# Reading a Binder Interface, Mutation by Mutation

Target, a helix-turn-helix transcriptional regulator from Bdellovibrionota: MSKIKLQDILKVELKVRKLTLNSLAKECSIPPSVLHGWLHGTLPSAKNLHHVKTLSEHLEISIDKLLFGGRASEQQKLILFQSTFTDGKAQYKVTVEKIN

Starting binder, an antibody Fv with a heavy-chain and a light-chain variable domain: VH: QVQLKQSGPGLVQPSQSLSITCTVSGFPFSKAYFHWVRQSPGKGLEWLGVIDRKGETKYNTPFTSRLSINKDNSKSQVFFKMNSLQSNDTAIYYCARSNLSTDNYFAYWGQGTLVTVSA VL: DILLTQSPVILSVSPGERVSFSCRASQSIDKRLHWYQQRTNGSPRLLIKYASISMDGIPSRFSGSGSGTDFTLSINSVESEDIADYYCQQAESKPLTFGAGTKLELK

Computed backbone of the complex, before any changes:
Amino acid sequence: MSKIKLQDILKVELKVRKLTLNSLAKECSIPPSVLHGWLHGTLPSAKNLHHVKTLSEHLEISIDKLLFGGRASEQQKLILFQSTFTDGKAQYKVTVEKIN
Amino acid sequence: QVQLKQSGPGLVQPSQSLSITCTVSGFPFSKAYFHWVRQSPGKGLEWLGVIDRKGETKYNTPFTSRLSINKDNSKSQVFFKMNSLQSNDTAIYYCARSNLSTDNYFAYWGQGTLVTVSA
Amino acid sequence: DILLTQSPVILSVSPGERVSFSCRASQSIDKRLHWYQQRTNGSPRLLIKYASISMDGIPSRFSGSGSGTDFTLSINSVESEDIADYYCQQAESKPLTFGAGTKLELK
């Protein structure tokens, strides 16, 4: 089961974009209290879930990545080995990544 | 879906003016930031300027005296005008959109307008 | 102005090979570096924003890395459709600036 990572992702996105919480709220037309709650660990509810879609559209990040993706780790992802091969019918790819 | 459609190609005589209209659909026009970028053999991709949601502009320094960017929210149109064209202004001119005030990357581009300045 | 230096100018590879595109900034731009693909007669297409964040619809074979001054775009197994010019762009400060590009071609 995937954990909701909205808090961590929102923190990273604000920092990367040099945006304050209030600026993001204003630009997206999302109530600051909603973003403030999410930034401090409150989970999206049925009544404010439509703001997740709005946030996704303005950040240009899929809802899946916004809720479940690990944005903070992407720049530390190191690919140690990649290779492709075929058995004559299908093409296969092997990727070895440094996890830590 | 967001689309930016530009006015067609142009042949311009030296020292004349260039005008391009970018018509936008698929996003709230008044909340977006619109940029102009050109691409030429000599200078490659070159950022020209931006108009913000309030209609305020910032131009790349070499162009401040001859570039004008305007918009009309009611028509969802951005207007580009550049005066005093010379042969080295021959390029493809693009309008592009950014979302948030600090993003300044371009997920949406117009199709480009080829502008040729005759010798 | 922040200068972006892309290398090499041309990459010639066979299908299936891994390639890397280099972009170096003249001063720190943190992670505010974006990558574009431009096919012949096409507009630039945003691939990677903020150094490492893939846009929706971009094949998983594309990835980006780097921070500060040194940035890399990678294609882990080149396909024929990847033949294009690739540009980096900084958004740390205006004027926004682009690298001169790297051309990817097949051997």
């Amino acid at each position: 089961m995937s954990k909701i990572k909205l808090q961590d992702i929102l923190k990273v996105e604000l920092k990367v974009r040099k945006l304050t919480l209030n600026s993001l709220a204003k630009e997206c037309s999302i109530p600051p209290s909603v973003l403030h709650g999410w930034l401090h660990g409150t989970l999206p509810s049925a009544k404010n879930l439509h703001h997740v879609k709005t946030l996704s559209e303005h950040l240009e990040i899929s809802i899946d990545k916004l809720l479940f993706g690990g944005r903070a780790s992407e720049q530390q992802k190191l690919i140690l080995f990649q290779s492709t091969f075929t058995d004559g019918k299908a093409q296969y790819k092997v990727t070895v990544e440094k996890i830590n | 879906q967001v689309q930016l459609k530009q006015s067609g190609p142009g042949l311009v005589q030296p020292s004349q003016s260039l005008s391009i209209t970018c018509t936008v659909s698929g996003f709230p026009f008044s909340k977006a930031y619109f940029h102009w970028v050109r691409q030429s053999p000599g200078k490659g991709l070159e950022w020209l300027g931006v108009i913000d949601r309030k209609g305020e502009t910032k131009y790349n320094t070499p162009f401040t005296s001859r570039l004008s960017i305007n918009k009309d929210n009611s028509k969802s149109q951005v207007f580009f005008k550049m005066n005093s064209l010379q042969s080295n202004d021959t390029a493809i001119y693009y309008c592009a959109r950014s979302n948030l005030s600090t993003d300044n990357y371009f997920a949406y581009w117009g199709q480009g307008t080829l502008v040729t300045v005759s010798a | 102005d922040i200068l972006l230096t892309q290398s090499p100018v041309i990459l010639s590879v066979s299908p299936g090979e891994r390639v890397s595109f280099s972009c170096r900034a003249s001063q720190s731009i943190d992670k505010r570096l974006h990558w574009y693909q431009q096919r012949t007669n096409g507009s630039p297409r945003l691939l990677i924003k903020y150094a490492s964040i893939s846009m929706d619809g971009i094949p998983s074979r594309f990835s980006g890395s780097g921070s500060g001054t040194d940035f890399t775009l990678s294609i882990n197994s080149v396909e024929s459709e990847d033949i294009a010019d690739y540009y980096c762009q900084q958004a740390e400060s205006k004027p926004l600036t682009f690298g001169a590009g790297t051309k990817l071609e097949l051997k």

Every structure and outcome below is computed, not measured, and may be wrong. Residues are numbered sequentially along each chain.

## The site

The binder sits over target helices carrying E13, V16, R17, L24, E27, E57 and H58, and over loops carrying K18, L19, E60 and S62. Acids, bases and greasy side chains lie close together here. In each round, mutations are made to the working design, the best predicted so far. Try to answer each question before reading on.

## Heavy-chain loops around E27 and H58

Round 1 tests heavy-chain F27M + L100V + S101F + light-chain K49W. Heavy-chain F27 only grazes H58, while L100 packs against L19, L24, E27 and H58. Heavy-chain S101 hydrogen-bonds to E27 through both backbone and side chain. Light-chain K49 lies near R17 and hydrogen-bonds to the backbone of L59 and E60. Would you expect this set to destabilise the binder–target complex?

Prediction: Yes, the complex is likely destabilised, and by a wide margin. The model settles on no confident pose, so the blame can't be divided. One possible reason is that phenylalanine at 101 cannot replace serine's side-chain hydrogen bond to E27. The starting design remains the working design.

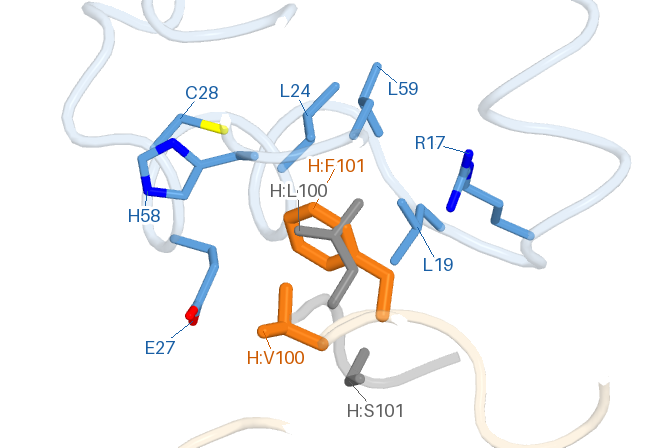
Heavy-chain S101F and L100V near target residues R17, L19, L24, E27, C28, H58 and L59, with old side chains gray, new ones orange and target residues blue. The close-ups each come from a single predicted structure, whose polar contacts are dashed; some don't hold up in repeat predictions, and the text doesn't count them.

Round 2 tests heavy-chain N99M alone. N99, in CDR-H3, packs on E60 and hydrogen-bonds to it and to the backbone of H58. With N99M, is binding to the target tightened or loosened?

Prediction: Tightened, by the look of it. M99 gives up those hydrogen bonds but packs on both H58 and E60. The likely reason is that a longer, greasier side chain gains more from this surface than asparagine does. N99M joins the working design.

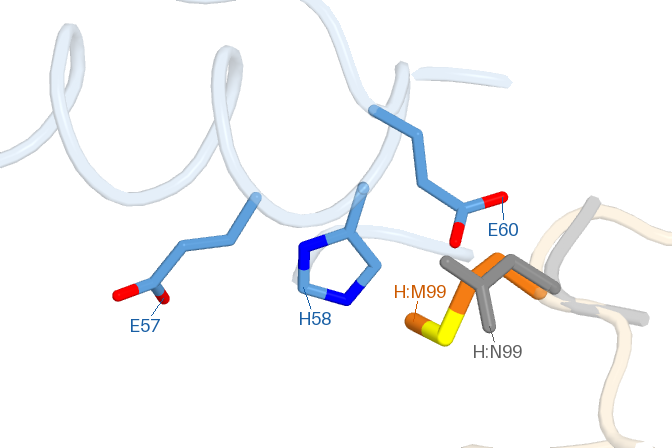
Heavy-chain N99M near target residues E57, H58 and E60.

Round 3 tests heavy-chain K31R + light-chain S54Q. K31, in CDR-H1, makes only slight contact with C28, S29 and H58. Light-chain S54 hydrogen-bonds to K65 through its own backbone. Would this variant outcompete the working design for the target?

Prediction: Plausibly not; they look evenly matched. R31 still makes only slight contacts, and Q54 keeps the backbone hydrogen bond. Presumably little changes because position 31 stays positive and the bond at 54 doesn't depend on the side chain. Neither mutation is kept.

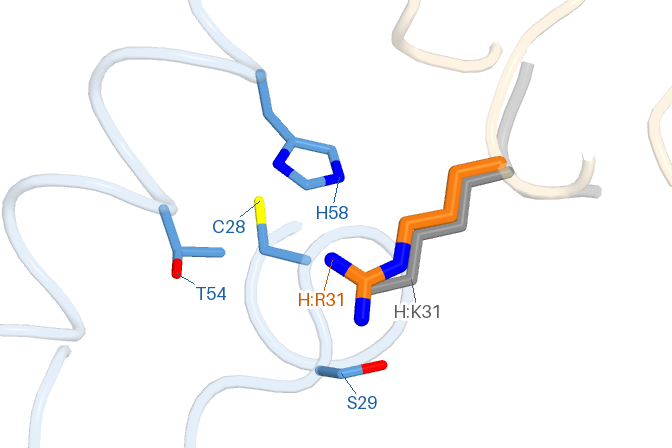
Heavy-chain K31R near target residues C28, S29, T54 and H58.

## The R17 and E60 charge cluster

Round 4 tests heavy-chain D103W + Y105N. D103 packs on R17 and forms a salt bridge with it, though E60, another acid, is close. Y105 hydrogen-bonds to R17 and to the backbone of L59. True or false: this pair would cost the binder some of its binding to the target.

Prediction: True, binding is lost, and the drop is large. No confident pose emerges, so the two effects can't be separated. Tryptophan has no negative charge to pair with R17, which may contribute. Both mutations are dropped.

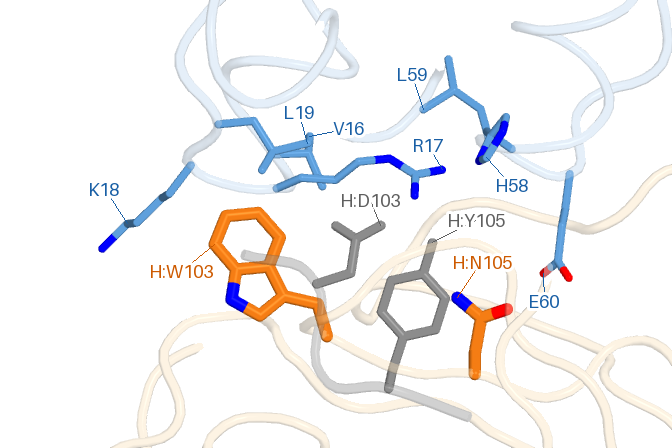
Heavy-chain D103W and Y105N near target residues V16, R17, K18, L19, H58, L59 and E60.

Round 5 tests heavy-chain M99Y + Y105R. M99 packs on H58 and E60; Y105 still hydrogen-bonds to R17 and the L59 backbone. Would you expect the pair to destabilise the complex?

Prediction: Yes, the complex is likely destabilised, again severely. Y99 packs on E57 and H58 instead. R105 keeps the L59 bond and gains a salt bridge with E60, but also brings its positive charge close to R17. That repulsion may outweigh the gain, though the pair leaves each share unknown. The working design stands.

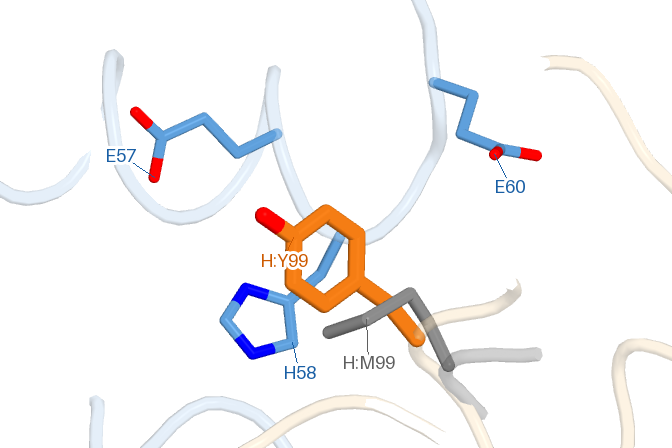
Heavy-chain M99Y near target residues E57, H58 and E60.

## The light-chain rim and the middle of CDR-H3

Round 6 tests light-chain R32Q + D56E. R32 hydrogen-bonds to the backbone of V16 and packs on K18, despite their like charges. D56 packs on S62 and hydrogen-bonds to it. With this pair, is binding tightened or loosened?

Prediction: Tightened, by the look of it. Q32 keeps both of its predecessor's contacts. E56 adds a hydrogen bond to the S62 backbone and packing on K65. Elsewhere, light-chain D30 now pairs with K18, and K49 with E13. The longer acid's reach toward positive K65 may help, but the pair shares the credit. Both mutations are kept.

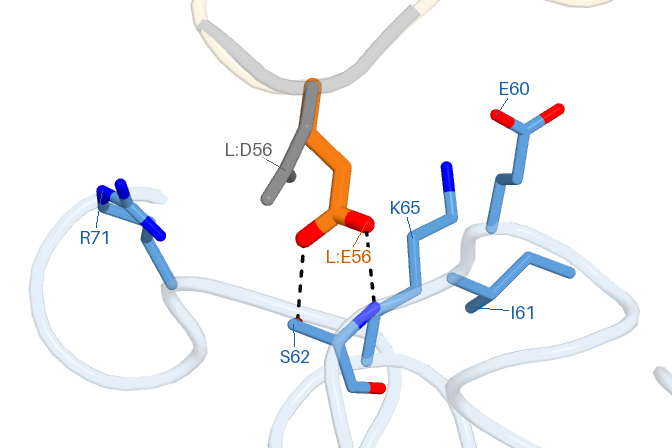
Light-chain D56E near target residues E60, I61, S62, K65 and R71, with the old binder laid onto the new pose.

Round 7 tests heavy-chain E56D + S101R + D103K + Y108K. E56 has no steady target contact, and Y108 just grazes E60. S101 hydrogen-bonds to E27 through backbone and side chain; D103 pairs with R17 but lies near E60. Would this variant outcompete the working design?

Prediction: Yes, plausibly it would. R101 keeps the backbone hydrogen bond to E27, while K103 sits near like-charged K18. D56 and K108 have no steady contact. Around them, heavy-chain Y33 gains a hydrogen bond to E27 and R53 packs on it, though L100 loses L19 and L24. Extra positive charge near the acids may help, but no single mutation can be credited. All four are kept.

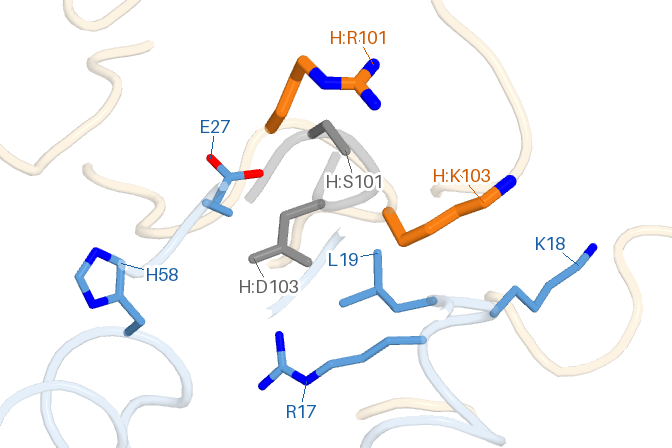
Heavy-chain D103K and S101R near target residues R17, K18, L19, E27 and H58.

## The light-chain patch over V16

Round 8 tests heavy-chain T102S + light-chain I53T. T102 has no steady target contact, whereas I53 packs on V16. True or false: this pair would cost the binder some of its binding.

Prediction: True, binding is lost, and heavily. T53 no longer holds V16, and S102 touches nothing steadily. Light-chain K49 also loses its salt bridge with E13. Threonine is more polar than isoleucine, a plausible reason for the poorer fit to V16. Neither mutation is kept.

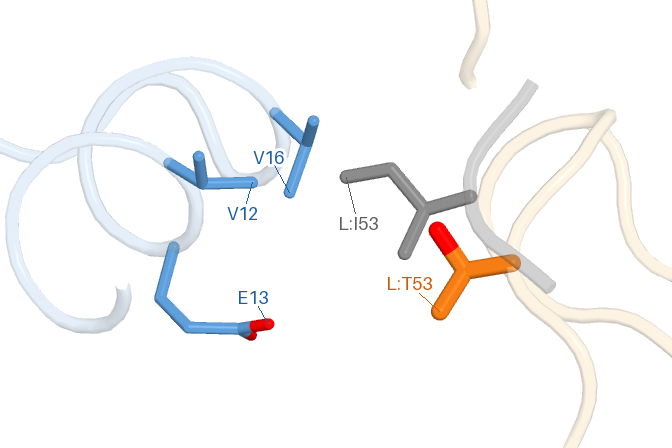
Light-chain I53T near target residues V12, E13 and V16.

Round 9 tests heavy-chain M99E + light-chain I53R. M99 packs on H58 and E60, and I53 on V16. Would you expect the pair to destabilise the complex?

Prediction: Yes, the complex is likely destabilised, by a large margin. There is no confident pose to read. An acid at 99 would probably be repelled by E60, but the role of I53R remains open. The working design is unchanged.

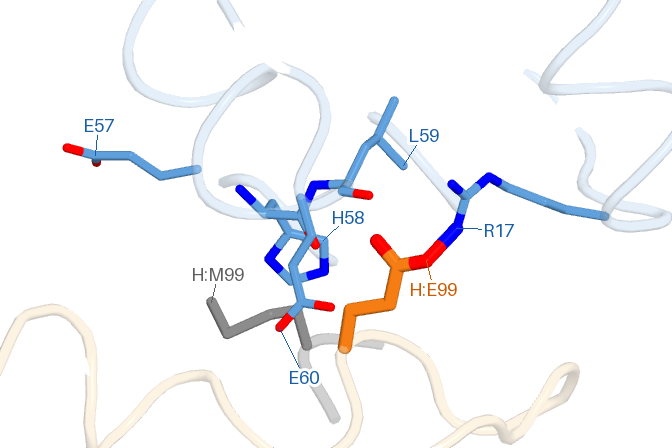
Heavy-chain M99E near target residues R17, E57, H58, L59 and E60.

Round 10 tests light-chain Y50F + S54R. Y50 packs on V16 and R17; S54 now only grazes K65. With this pair, is binding tightened or loosened?

Prediction: Seemingly neither. F50 packs on the same two residues, and R54 still only grazes K65. The aromatic ring, rather than the tyrosine hydroxyl, probably does most of the work at 50. The pair is not carried forward.

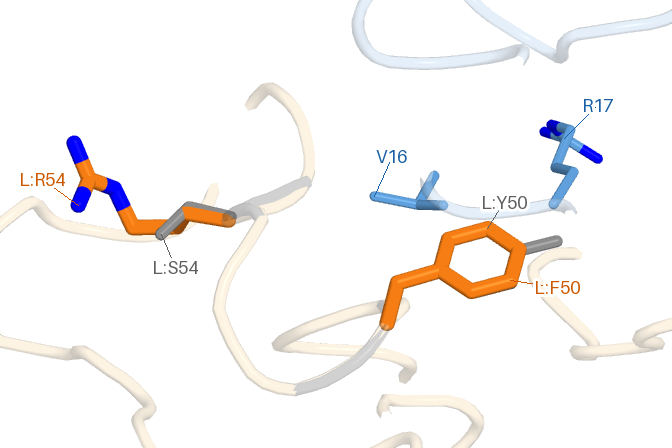
Light-chain Y50F and S54R near target residues V16 and R17, with the old binder laid onto the new pose.

## From E27 across to S62

Round 11 tests heavy-chain R53K + light-chain E56H. R53 pairs with E27, packs on it, and hydrogen-bonds to its backbone and to H58. E56 hydrogen-bonds to S62 and packs on S62 and K65. Would this variant outcompete the working design?

Prediction: No, plausibly it would lose. K53 keeps the salt bridge and hydrogen bonds but not the packing, while H56 has no steady contact. Heavy-chain Y105 also loses its bonds to R17 and L59. Losing glutamate's charge near K65 may matter, though the pair hides each share. Both mutations are dropped.

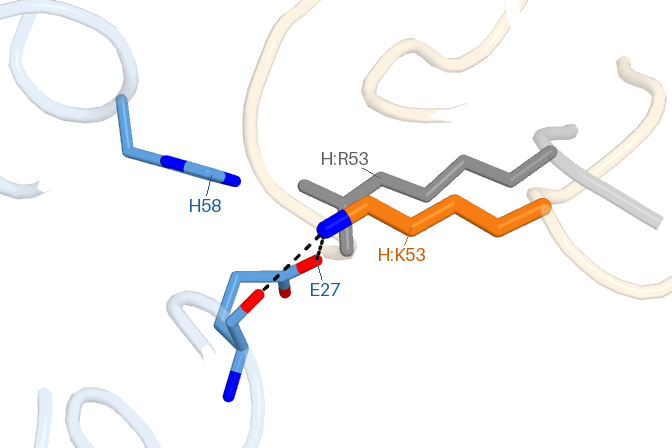
Heavy-chain R53K near target residues E27 and H58.

Round 12 tests heavy-chain Y105S + light-chain Y50D. Y105 packs on E60 and hydrogen-bonds to it, to R17 and to the L59 backbone. Y50 packs on V16 and R17. True or false: this pair would cost the binder some of its binding.

Prediction: True, binding is lost, and the loss is large. The model offers no confident pose. Both mutations remove a big aromatic side chain, so lost packing is a reasonable suspect. Neither is kept.

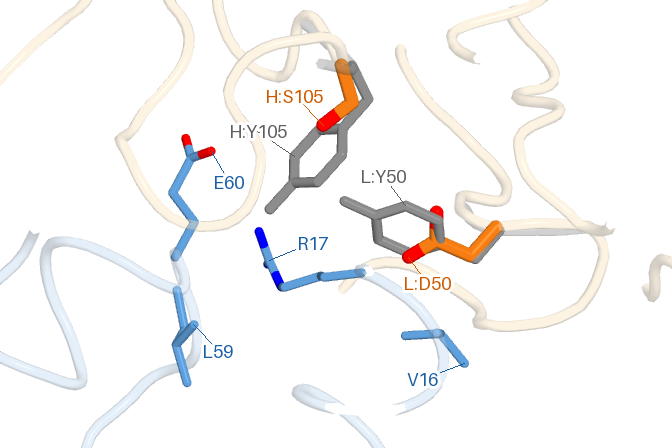
Heavy-chain Y105S and light-chain Y50D near target residues V16, R17, L59 and E60, with the variant laid onto the earlier design's pose.

Round 13 tests heavy-chain K31T + K103R + light-chain D30N + E56G. K31 now pairs with E57, and D30 with K18. K103 sits near K18, and E56 holds S62 and K65. Would you expect this set to destabilise the complex?

Prediction: Yes, the complex is likely destabilised, and strongly. No confident pose is available. Threonine and asparagine cannot form the salt bridges made by K31 and D30, which may explain part of the loss. All four mutations are dropped.

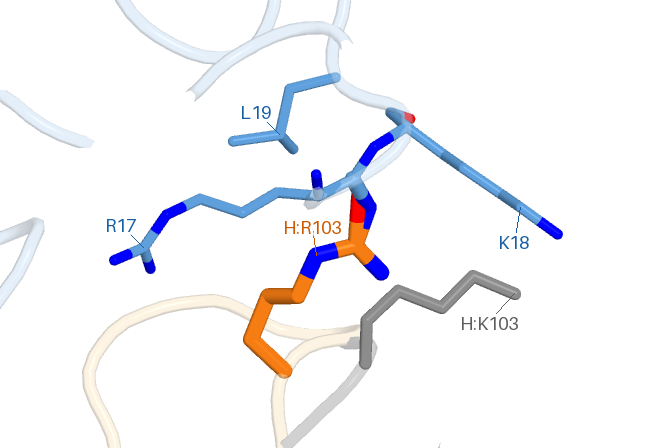
Heavy-chain K103R near target residues R17, K18 and L19.

Round 14 tests heavy-chain Y33F + R53Y + light-chain Y50F + E56R. Y33 packs on E27 and hydrogen-bonds to it; R53 grips E27 and H58. Y50 packs on V16 and R17, and E56 holds S62 and K65. With this set, is binding tightened or loosened?

Prediction: Loosened, by the look of it, and by a lot. F33 and R56 only graze the target and Y53 has no steady contact, though F50 still packs as before. Heavy-chain R101 gains a salt bridge with E27, evidently not enough to compensate. Losing R53's positive charge beside E27 is one likely factor among several. The working design stands.

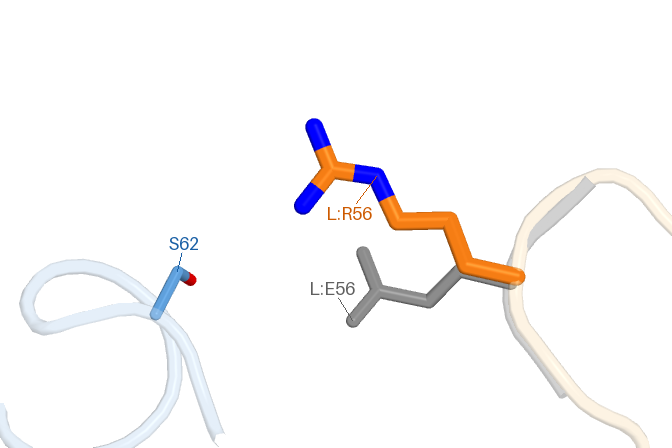
Light-chain E56R near target residue S62, with the old binder laid onto the new pose.

## Single positions and the last charges

Round 15 tests light-chain K49V alone. K49, a framework residue, forms a salt bridge with E13 while lying near R17. Would this variant outcompete the working design?

Prediction: No, plausibly it would lose, and badly. V49 has no steady contact, and heavy-chain R53 and Y105 lose some of theirs. Valine has no charge to offer E13, the likeliest reason. K49 stays.

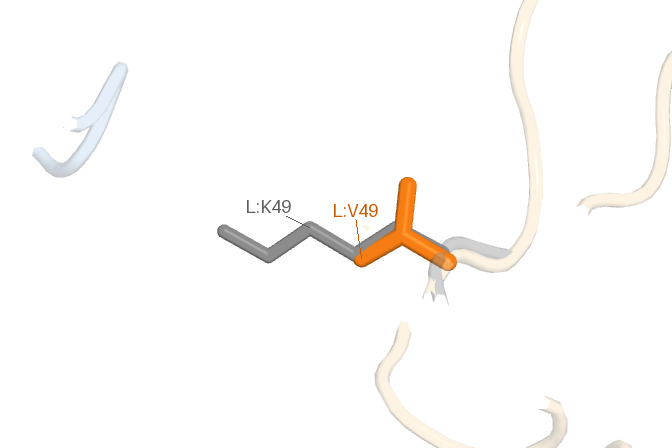
Light-chain K49V, with the old binder laid onto the new pose and no target residue close enough to be drawn.

Round 16 tests light-chain Q32R alone. Q32 packs on K18 and hydrogen-bonds to the V16 backbone. True or false: Q32R would cost the binder some of its binding.

Prediction: False; binding is retained. R32 still packs on K18, now with like charges close, but loses the V16 bond. D30 also loses its salt bridge with K18. The contacts don't explain why this costs so little. Q32 stays, as the change brings no gain.

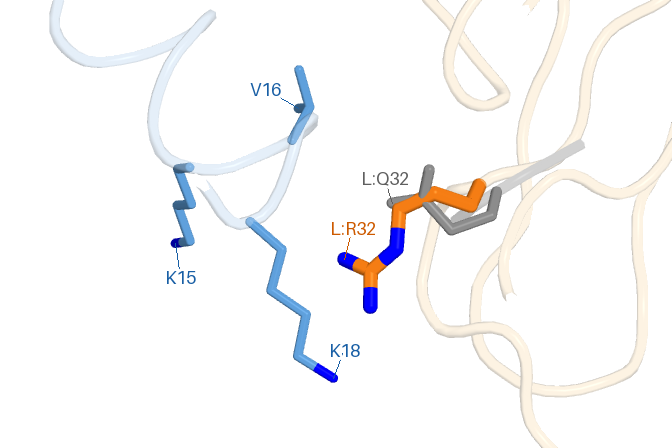
Light-chain Q32R near target residues K15, V16 and K18.

Round 17 tests heavy-chain Y105A alone. Y105 packs on E60 and hydrogen-bonds to it, to R17 and to the L59 backbone. Would you expect Y105A to destabilise the complex?

Prediction: Yes, the complex is likely destabilised, clearly if not drastically. A105 merely grazes E60. Alanine has neither the ring nor the hydroxyl to replace tyrosine's contacts, a simple likely reason. Y105 stays.

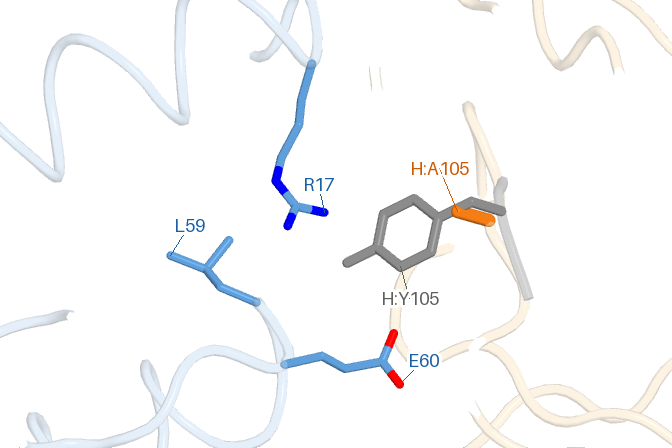
Heavy-chain Y105A near target residues R17, L59 and E60.

Round 18 tests heavy-chain K103V + light-chain Y50M. K103 lies near K18, and Y50 packs on V16 and R17. With this pair, is binding tightened or loosened?

Prediction: Loosened, by the look of it, and severely. V103 packs on R17 and L19, and M50 keeps Y50's contacts. Yet K49 loses its salt bridge with E13, and I53 its packing on V16. Those losses may contribute, but the contacts don't fully explain the size of the drop. Neither mutation is kept.

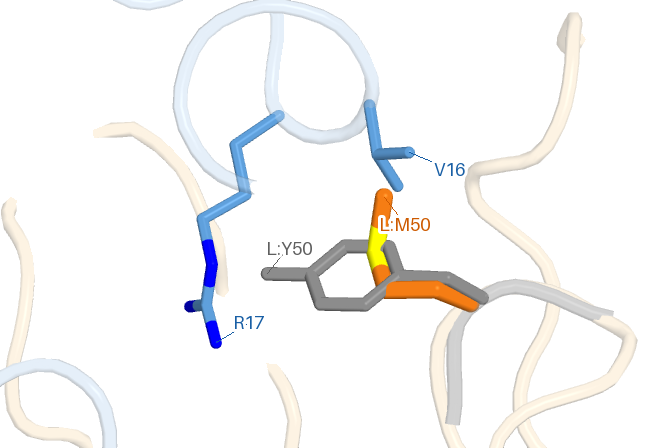
Light-chain Y50M near target residues V16 and R17, with the old binder laid onto the new pose.

## The final design

The best design overall is the one standing after round 7. It carries heavy-chain N99M, E56D, S101R, D103K and Y108K, with light-chain R32Q and D56E, and is predicted to bind far better than the start.

Final design: VH: QVQLKQSGPGLVQPSQSLSITCTVSGFPFSKAYFHWVRQSPGKGLEWLGVIDRKGDTKYNTPFTSRLSINKDNSKSQVFFKMNSLQSNDTAIYYCARSMLRTKNYFAKWGQGTLVTVSA VL: DILLTQSPVILSVSPGERVSFSCRASQSIDKQLHWYQQRTNGSPRLLIKYASISMEGIPSRFSGSGSGTDFTLSINSVESEDIADYYCQQAESKPLTFGAGTKLELK

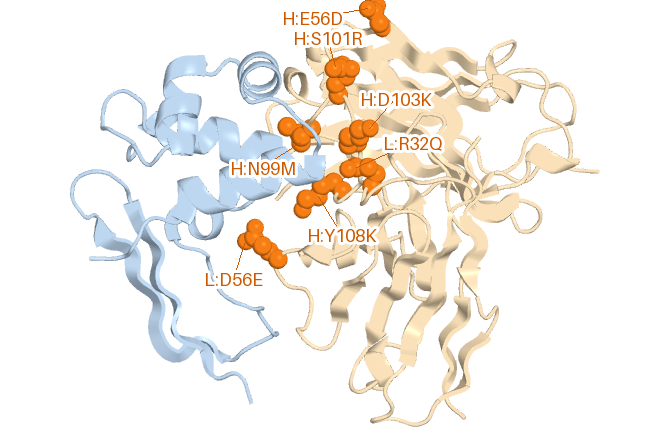
The whole final complex, with the target pale blue, the binder pale orange and the side chains that differ from the start shown as orange spheres.

## What this target wants from a binder

The clearest lessons come from mutations tested alone. The predictions favor a greasy methionine at heavy-chain 99, against H58 and E60; a tyrosine at heavy-chain 105, reaching R17, L59 and E60; and a lysine at light-chain 49, facing E13.

Other preferences are less certain because the mutations came in groups. Light-chain 53 seems to want a greasy side chain over V16, and light-chain 50 an aromatic one, with phenylalanine apparently as good as tyrosine. An acid at light-chain 56 suits S62 and K65. Arginine at heavy-chain 53 suits E27 and H58. The gain that brought R101 and K103 belongs to a group of four, so their individual worth is unknown.

Some positions look forgiving: lysine or arginine at heavy-chain 31, glutamine or arginine at light-chain 32, and varied side chains at light-chain 54.

The predictions advise against removing the charge at light-chain 49 or shrinking heavy-chain Y105. More tentatively, they warn against an acid at heavy-chain 99 near E60, and polar or charged replacements for light-chain I53.